# A helical minibinder against a Bacteroidia PNPLA domain protein

The starting design is a 63-residue, three-helix minibinder, modelled against a PNPLA domain-containing protein from Bacteroidia. Every structure and binding effect described here is a computational prediction, with nothing measured.

Target sequence: MGKKVALVLSSGGARGLIHIGVIEELEKHGYTITSVSGSSIGAFVGGMHAMGRLKEFSDWICTLNRLDVFNLMDFTLSNCGVLKANKVFKKLERNIQDVLIEDMNIPFVAMATDIVNNKEIAFTTGSFYKAIRASIAIPTIITSVDEKNRILVDGGVLNPLPISQIERKEGDILVVVNLYGFEKETIKNEQEIGENKPDDDFHIRRLLNIYNISISIKKRIVAFIPKSNEQSQGYISIINRVVGLMLQKNANNTIELNKPDIIIDIPINSAGTFEFYKAKELIQKGRTATRNSIYEYNKRNQPYFEKTSVLNSLTSNRSTE

Starting binder: MTEEELNKAFQKLLKFKEKVADFINKSDLSDEEKAELLAESDIVHYQMMPDLFPEQYKKYIKQ

Backbone model:
């Protein structure tokens, strides 16, 4: 029996294919995943593992090229939204049949957001595919799940890294996969910020002010229709950066509060939101990041006297100190 | 997949973006709600274009 792992899988679009490599590498190193929680793509990958079908899911996703990904999005307008994503579930159901979450091999939680009541929804029972449809429902891309007293959208809206919802087992360790990591080559962030905590709050509020200005710019993008696509890209790029920084700060605060045993931290720029056709590359990134994180975890937890024992073994003939 | 197939798919995406904007603009939502939804639609489409159609997107932004 390997060391028990409570595994938390964040949202993050196509970067969530990294979660596949994480799961593979954890099990390769003798860990046993005993519970999973996830938002959006994290729920999708986590649930496929919890029902014992991750390999089939991985094999399928690795066959998709850019056109395949585009065609699966099922660009159809409906009364309730823009994309239905029906083709994705039809493809999956032919080979990976739906299950009840409560019948899965390990405890699993999929997160969604109730935007009518402004609260998190945790799916711990019922149809897996229905829960995932709610968990990945991105406004304007994937049709929201409409229910009588609530409208469900992507779980990443309120809880991109659902540590609060994961079931814990006695003796387990908490492992989180954060797809909103800061870029590795951002050495200037420390110097440009100066001191850590007050400058962080200032930068967030400054970015929120830019976002407020961007609402006015958003209206101009819509009304300013044909002259230059370059101006539109400029405004959208700024908005994407602001949203990304907010998610990065939120995820970092969640990690700081909960102090996971292993943090697999993936830079937010590791892949674009829709780059699902890079599955093989992303899975490999997950394997590498996990191997490195396990090494660092084991290094921190190795008894000091074991290193001394090796040294003593090399010097046992002399016994000098 | 061929460049022609990718070009055709990119044109479908552009037409879809236009249809989404028309749908939002014809809704009963307030001007503020319309502006927010249109901006979110643009964010998603401008993420999708370079992610799925990088070569077509390069030409598109230079127009």
């Amino acid at each position: 029996m390997g060391k028990k792992v409570a595994l938390v899988l964040s949202s993050g679009g196509a970067r969530g294919l990294i979660h596949i490599g994480v799961i593979e590498e954890l099990e390769k190193h003798g860990y046993t995943i005993t519970s999973v929680s996830g938002s959006s793509i994290g729920a999708f990958v986590g649930g496929m593992h919890a029902m014992g079908r991750l390999k089939e899911f991985s094999d399928w996703i690795c066959t998709l090229n850019r056109l395949d990904v585009f065609n699966l999005m099922d660009f159809t307008l409906s009364n309730c939204g823009v994309l239905k994503a029906n083709k994705v579930f039809k493809k999956l159901e032919r080979n990976i049949q739906d299950v009840l979450i409560e019948d899965m091999n390990i405890p699993f939680v999929a997160m969604a957001t109730d935007i009518v009541n402004n609260k998190e929804i945790a799916f711990t029972t019922g149809s897996f595919y229905k829960a995932i449809r709610a968990s990945i429902a991105i406004p304007t891309i994937i049709t929201s799940v409409d229910e009588k007293n609530r409208i469900l959208v992507d779980g990443g809206v309120l809880n991109p890294l659902p540590i609060s919802q994961i079931e814990r087992k006695e003796g387990d360790i908490l492992v989180v996969v954060n797809l909103y990591g800061f870029e590795k080559e951002t050495i200037k962030n420390e110097q440009e910020i100066g001191e850590n905590k007050p400058d962080d709050d200032f930068h967030i509020r400054r970015l929120l002010n830019i976002y407020n200005i961007s609402i006015s710019i958003k209206k101009r993008i819509v009304a300013f229709i044909p002259k230059s696509n370059e101006q539109s890209q400029g405004y959208i790029s700024i908005i994407n950066r602001v949203v990304g920084l907010m998610l990065q700060k939120n995820a970092n605060n969640t990690i700081e509060l909960n102090k996971p045993d292993i943090i697999i931290d993936i830079p937010i720029n590791s892949a674009g939101t829709f780059e699902f056709y890079k599955a093989k590359e992303l899975i490999q990134k997950g394997r590498t990041a996990t191997r490195n994180s396990i090494y660092e975890y084991n290094k921190r937890n190795q008894p000091y006297f074991e290193k001394t024992s090796v040294l003593n073994s090399l010097t046992s003939n002399r016994s000098t100190e | 997949m061929t460049e022609e197939e990718l070009n055709k798919a990119f044109q479908k995406l552009l037409k879809f973006k236009e249809k989404v904007a028309d749908f939002i603009n014809k809704s009963d939502l307030s001007d503020e709600e319309k502006a927010e939804l249109l901006a979110e639609s643009d964010i998603v489409h401008y993420q999708m274009m370079p992610d799925l159609f990088p070569e077509q997107y390069k030409k598109y932004i230079k127009q």

The binder's helix 1 lies along the target's L67, F70, F75 and L77. Helix 2 presents M48 and L52 to a hydrophobic patch that includes target M73 and F274, while Q47 and D51 make hydrogen bonds nearby. Helix 3 reaches target R66 and N229. All mutations are in the binder, and each design is built on and compared with the best so far, the incumbent.

## A9M/D51M

A9, in helix 1, rests against target F70. D51, in helix 2, hydrogen-bonds to the backbone of target T273 and F274, close to the like charge of E275. Introduced into the binder, A9M/D51M gives a predicted affinity that is severely compromised.

No reliable pose emerges. Methionine cannot reproduce the aspartate's hydrogen bonds, and it may be too bulky at position 9, so either mutation could be responsible.

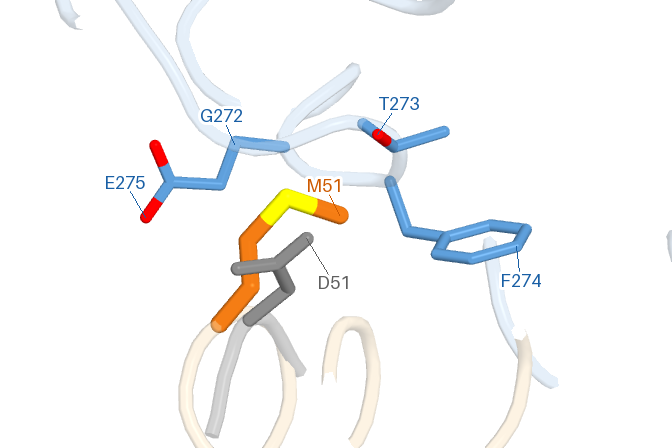
D51M overlaid on the earlier pose beside target G272, T273, F274 and E275, with the old side chain gray, the new one orange and target residues blue. Dashes in these pictures mark polar contacts in a single prediction; the text goes by what most predictions agree on, which may be fewer bonds.

## A35L/F53M

A35, in helix 2, only grazes target K219, while F53, in the following loop, sits against target F70. My guess from the modelling is that A35L/F53M greatly weakens binding.

The binder's placement becomes uncertain. Losing an aromatic partner for F70 is a plausible cause, though the larger leucine could also disturb the fit.

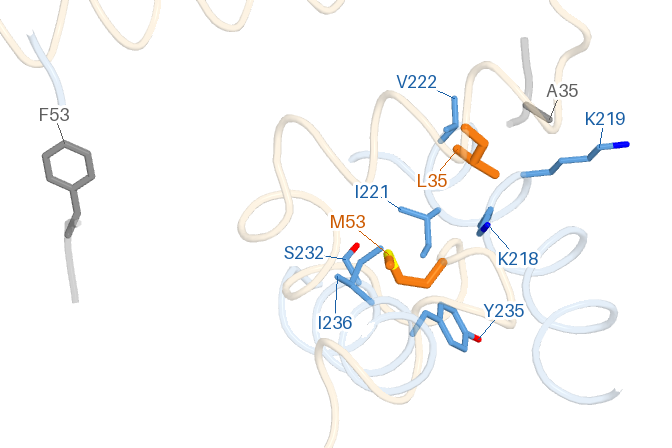
A35L and F53M overlaid on the earlier pose, with target residues including K219, V222 and I236.

## E5I/E32R

E5, in helix 1, leans on target L67, and E32, in helix 2, has no consistent partner. E5I/E32R probably impairs binding, according to the prediction.

I5 keeps the L67 contact, R32 brushes target K219, and the binder's M1 loses target R66. A new positive charge near a lysine may be unfavorable, but the contacts give no firm explanation.

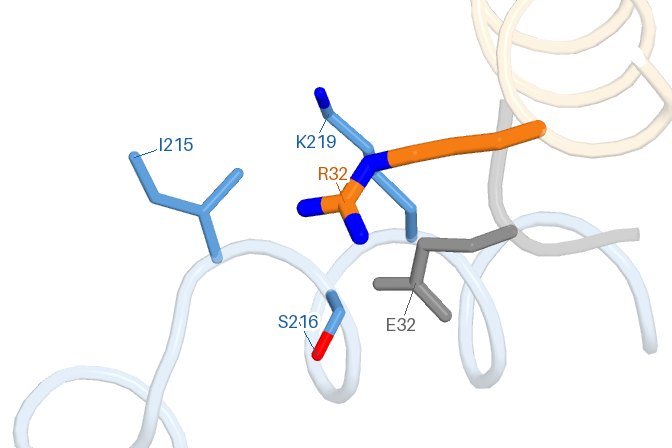
E32R near target I215, S216 and K219.

## D28K/I43A

D28 lies in a loop with no lasting target contact, and I43, in helix 2, meets target I239. With D28K/I43A, the modelled binder may well bind the target less avidly.

K28 finds no partner, and A43 only skims target I236, I239 and N240. The binder's Q47 trades its hydrogen bond to N240 for one to T273, while F16 and V20 reach target G81. The binder seems to settle differently, though neither mutation can be singled out.

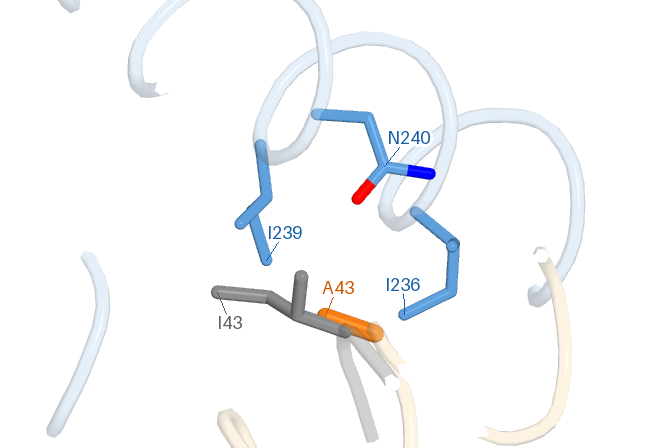
I43A beside target I236, I239 and N240.

## Y46F/L52V

Both positions are in helix 2. Y46 lies against target S232 and I236, and L52 nestles among target V69, F70, F274 and Y277. The predicted interface for Y46F/L52V is likely far worse than the incumbent's.

The model gives no dependable pose. Phenylalanine keeps the ring at 46, whereas valine is shorter than leucine and less suited to a helix, making an underfilled pocket at 52 the more natural suspect.

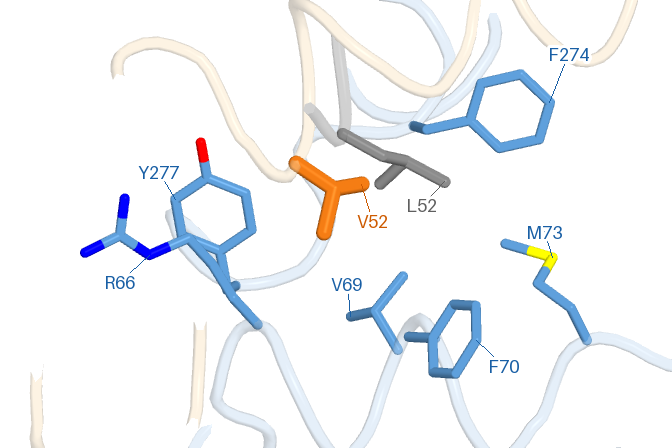
L52V among target R66, V69, F70, M73, F274 and Y277.

## H45F/M48I

In helix 2, H45 makes no regular target contact, while M48 touches target M73, F75 and F274. Introduced into the binder, H45F/M48I gives a computed affinity that is improved, and this design becomes the incumbent.

I48 keeps all three partners, and F45 lightly meets F75. The binder's F16 also gains target T76, and Y46 gains Q233. A less flexible side chain at 48 and a less polar neighbor may both suit this hydrophobic patch.

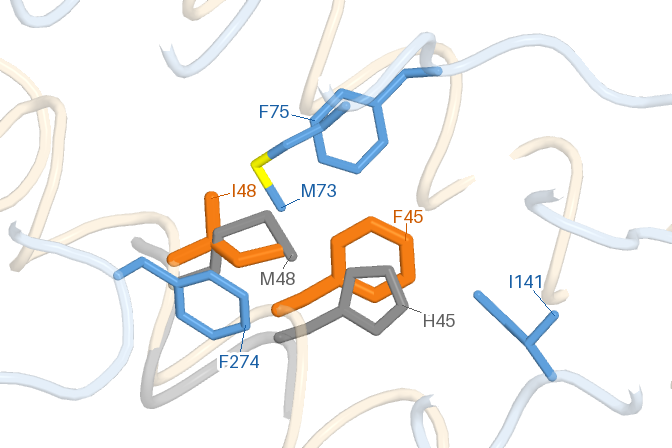
M48I and H45F with target M73, F75, I141 and F274.

## L37R/Y46F

L37, in helix 2, has no settled partner, and Y46 now touches target S232, Q233 and I236. My guess, going by the prediction, is that L37R/Y46F strengthens binding. Both mutations are carried forward.

R37 hydrogen-bonds to the backbone of target N79, and F46 retains S232 and I236. Elsewhere, the binder's F23 gains target S78, F45 gains V82, and Q47 bonds to T273. Arginine's reach may help secure the loop around N79. Since Y46F is acceptable here, L52V looks more likely to have caused the earlier loss.

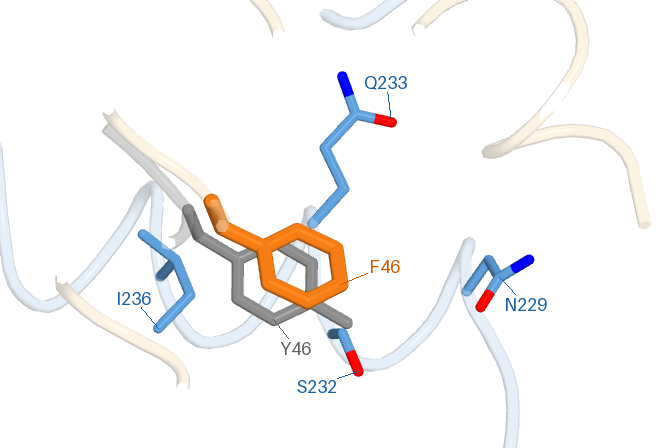
Y46F beside target N229, S232, Q233 and I236.

## I43A/P50Q

I43 now contacts target I236 and I239, while P50, also in helix 2, has no stable partner. I43A/P50Q probably improves binding in the model, and this design takes over as incumbent.

A43 keeps I236, Q50 grazes target Q233, and F45 sits more firmly on F75. A few contacts disappear, including the bond from Q47 to T273. Replacing a proline may relieve strain in the helix. I43A also appeared in a worse design, so its effect may depend on the accompanying mutations.

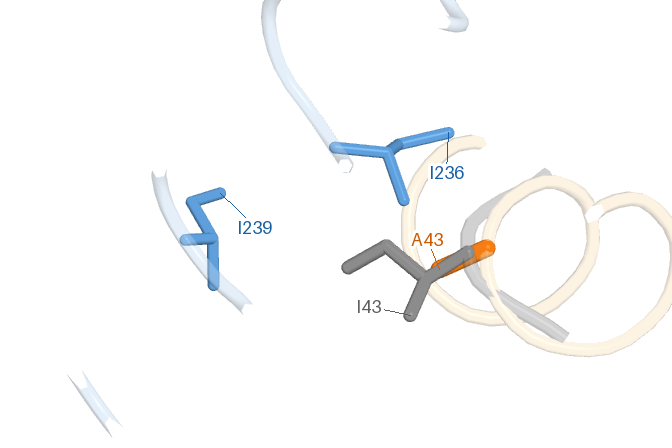
I43A beside target I236 and I239.

## F16Y/I48G

F16, in helix 1, rests on target F75, and I48 contacts target M73, F75 and F274. With F16Y/I48G, the binder may well bind far less avidly, the modelling suggests.

Y16 keeps F75 and adds hydrogen bonds to the backbone of F75 and T76. G48 retains only a faint contact with F274, and the binder's E5 and L6 lose L67. Glycine probably leaves a cavity and loosens the helix, costs that the new bonds do not appear to repay.

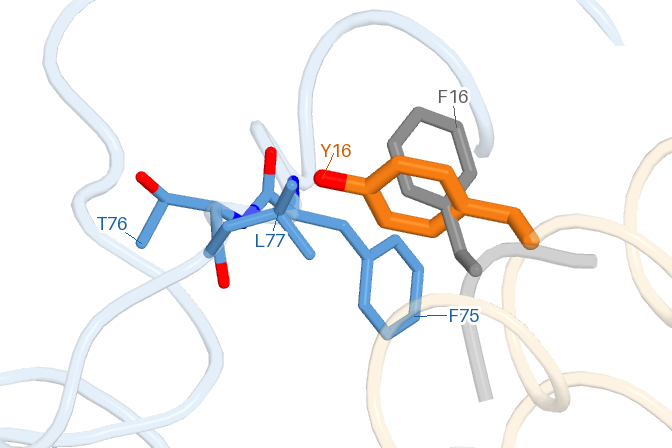
F16Y with target F75, T76 and L77.

## M1V/E40L

The N-terminal M1 touches target N65, R66 and L67, and E40, in helix 2, touches target T140. The predicted interface for M1V/E40L is likely on a par with the incumbent's, which is kept.

V1 holds N65 and L67 but not R66, and L40 still meets T140. Neither the length of the methionine nor the charge of the glutamate appears essential.

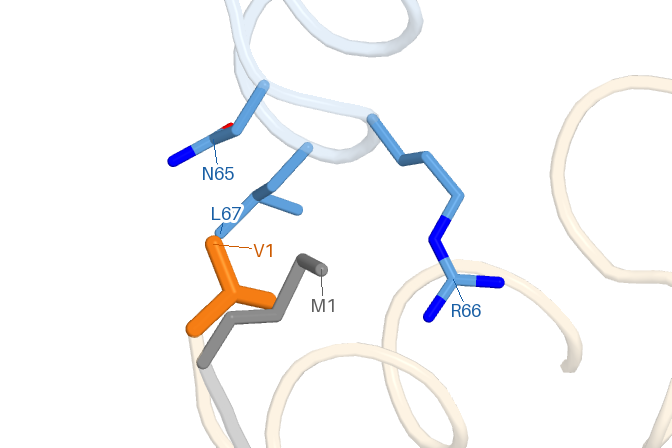
M1V beside target N65, R66 and L67.

## E5Q/F46V

E5 leans on target L67, and F46 spans target S232, Q233 and I236. Introduced into the binder, E5Q/F46V gives a predicted affinity that is roughly conserved, so the incumbent stays.

Q5 preserves the L67 contact, which evidently needs no charge. V46 touches only I236, suggesting that the ring's wider coverage adds little.

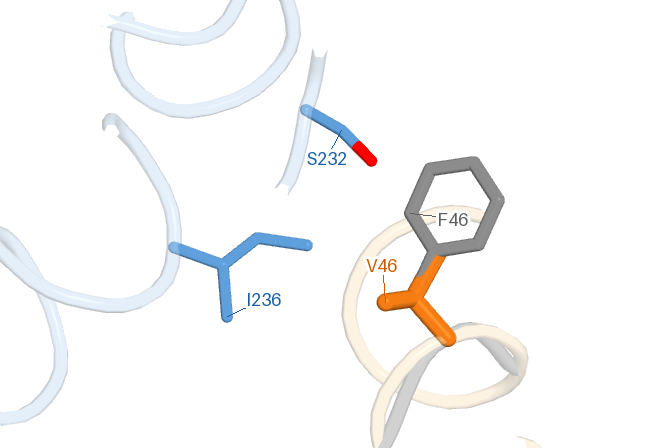
F46V with target S232 and I236, the old binder overlaid on the new pose.

## R37K/I61F

R37 lies against target N79, and I61, in helix 3, meets target N229, E230 and Q233. My guess from the computed result is that R37K/I61F leaves binding essentially unchanged, and the pair is not kept.

K37 hydrogen-bonds to the N79 backbone, so either long, basic side chain seems to serve. F61 touches only N229, with no evident net cost.

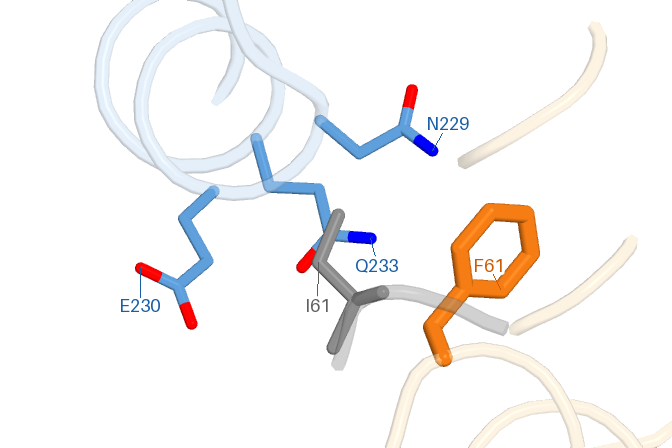
I61F beside target N229, E230 and Q233.

## A9M/I61Y

A9 sits against target F70, and I61 against target N229, E230 and Q233. A9M/I61Y probably impairs binding severely, judging by the prediction.

M9 contacts both L67 and F70, while the binder's E5 and L6 lose L67. Y61 keeps only N229, as the tolerated phenylalanine did. Both designs containing A9M fare much worse, which suggests that bulk here pushes helix 1 out of place, although the mutation is never tested alone.

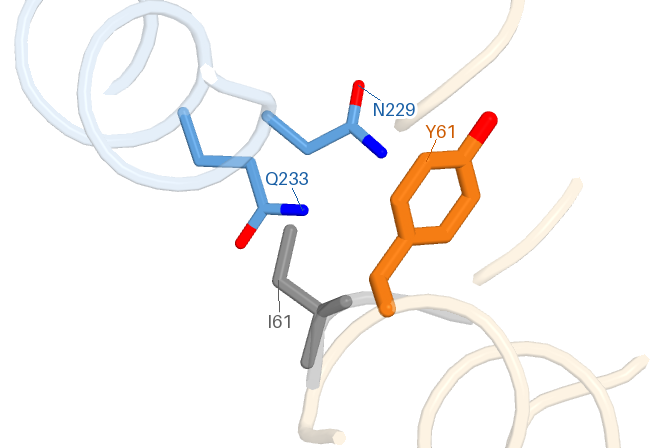
I61Y with target N229 and Q233, the old binder overlaid on the new pose.

## L29S/F46H

L29, in a loop, just brushes target N79, and F46 covers target S232, Q233 and I236. With L29S/F46H, the modelled binder may well bind much as before, leaving the incumbent in place.

S29 has no regular partner, H46 retains S232 and I236, and the binder's I61 gains a backbone hydrogen bond with target E230. The partly polar surface facing position 46 seems to accept varied side chains.

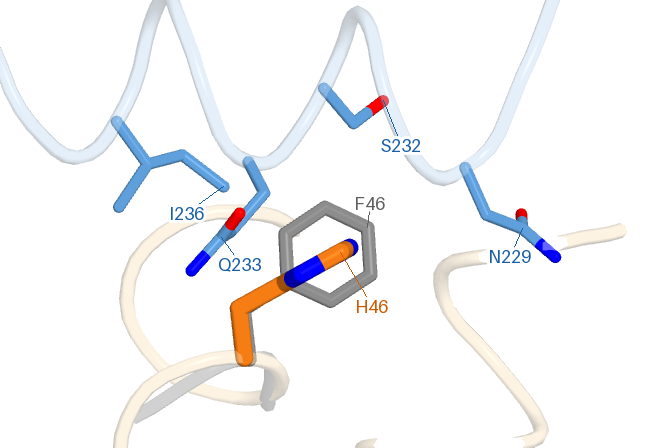
F46H beside target N229, S232, Q233 and I236.

## E40I/L52N

E40 touches target T140, and L52 is surrounded by target V69, F70, M73 and Y277. The predicted interface for E40I/L52N is likely much poorer than the incumbent's.

I40 keeps T140. N52 hydrogen-bonds to the backbone of target F274 but gives up leucine's hydrophobic contacts. Because position 40 accepted leucine, the loss probably comes from 52, where both valine and asparagine seem unable to pack the pocket properly.

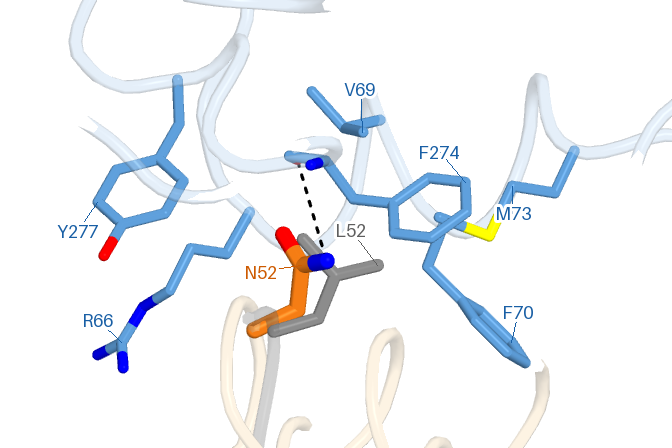
L52N among target R66, V69, F70, M73, F274 and Y277.

## F23W/I61V

F23, in helix 1, lies on target L77 and S78, and I61 meets target N229, E230 and Q233. Introduced into the binder, F23W/I61V gives a modelled affinity that is about the same, and the incumbent stands.

W23 extends to target N79, while V61 keeps only Q233. Both sites may be forgiving, or a gain at one may offset a loss at the other.

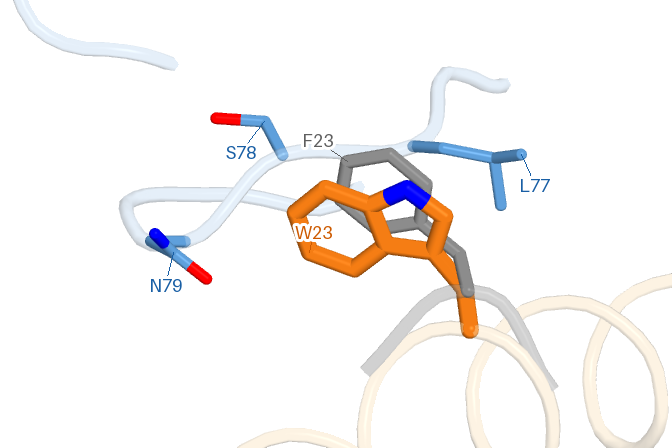
F23W with target L77, S78 and N79.

## F45V/Q63L

F45 contacts target F75 and V82, and the C-terminal Q63 grazes target N229. My guess, based on the model, is that F45V/Q63L leaves binding largely unchanged, and it is not adopted.

V45 has no consistent partner, L63 still only grazes N229, and the binder's F16 picks up V82. The ring at 45 seems dispensable, perhaps because F16 covers some of the same surface.

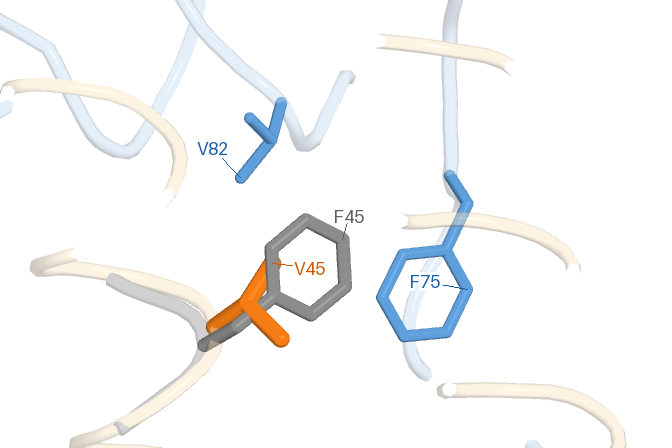
F45V beside target F75 and V82.

## What the target favors

The best design carries L37R/I43A/H45F/Y46F/M48I/P50Q. It has a confidently modelled interface and is predicted to bind far better than the starting design.

Final binder: MTEEELNKAFQKLLKFKEKVADFINKSDLSDEEKAERLAESDAVFFQIMQDLFPEQYKKYIKQ

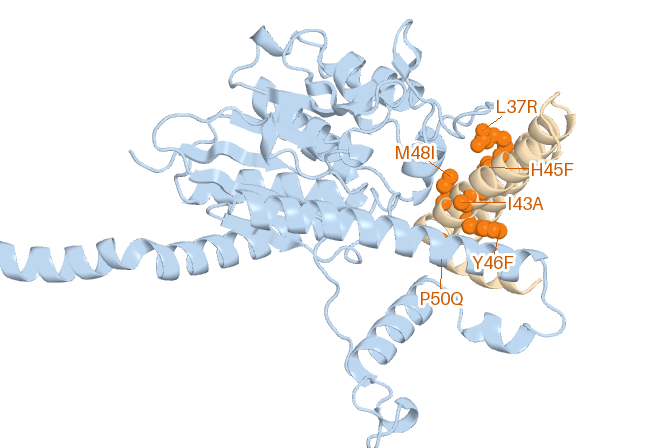
The final complex, with the target pale blue, the binder pale orange and side chains that differ from the start as orange spheres.

The predictions favor close hydrophobic packing on target V69, F70, M73, F75, F274 and Y277. On the binder, that means leucine at 52, a substantial nonpolar side chain such as isoleucine at 48, and a small residue at 9. L13, F16 and F53 complete this surface and are reasonable to keep.

Around that core, the models support retaining D51 for the backbone of target T273 and F274, Q47 for N240, and arginine or lysine at 37 for N79. Glutamine in place of proline at 50 accompanies a predicted gain. Binder positions 1, 23, 40, 45, 46 and 61 each accept some substitution without evident benefit.

Since all mutations came in pairs, individual assignments remain inferences. The predictions argue most strongly against adding bulk at 9, emptying 48, and shortening 52 or making it polar. New hydrogen bonds do not appear to compensate for lost packing in this core.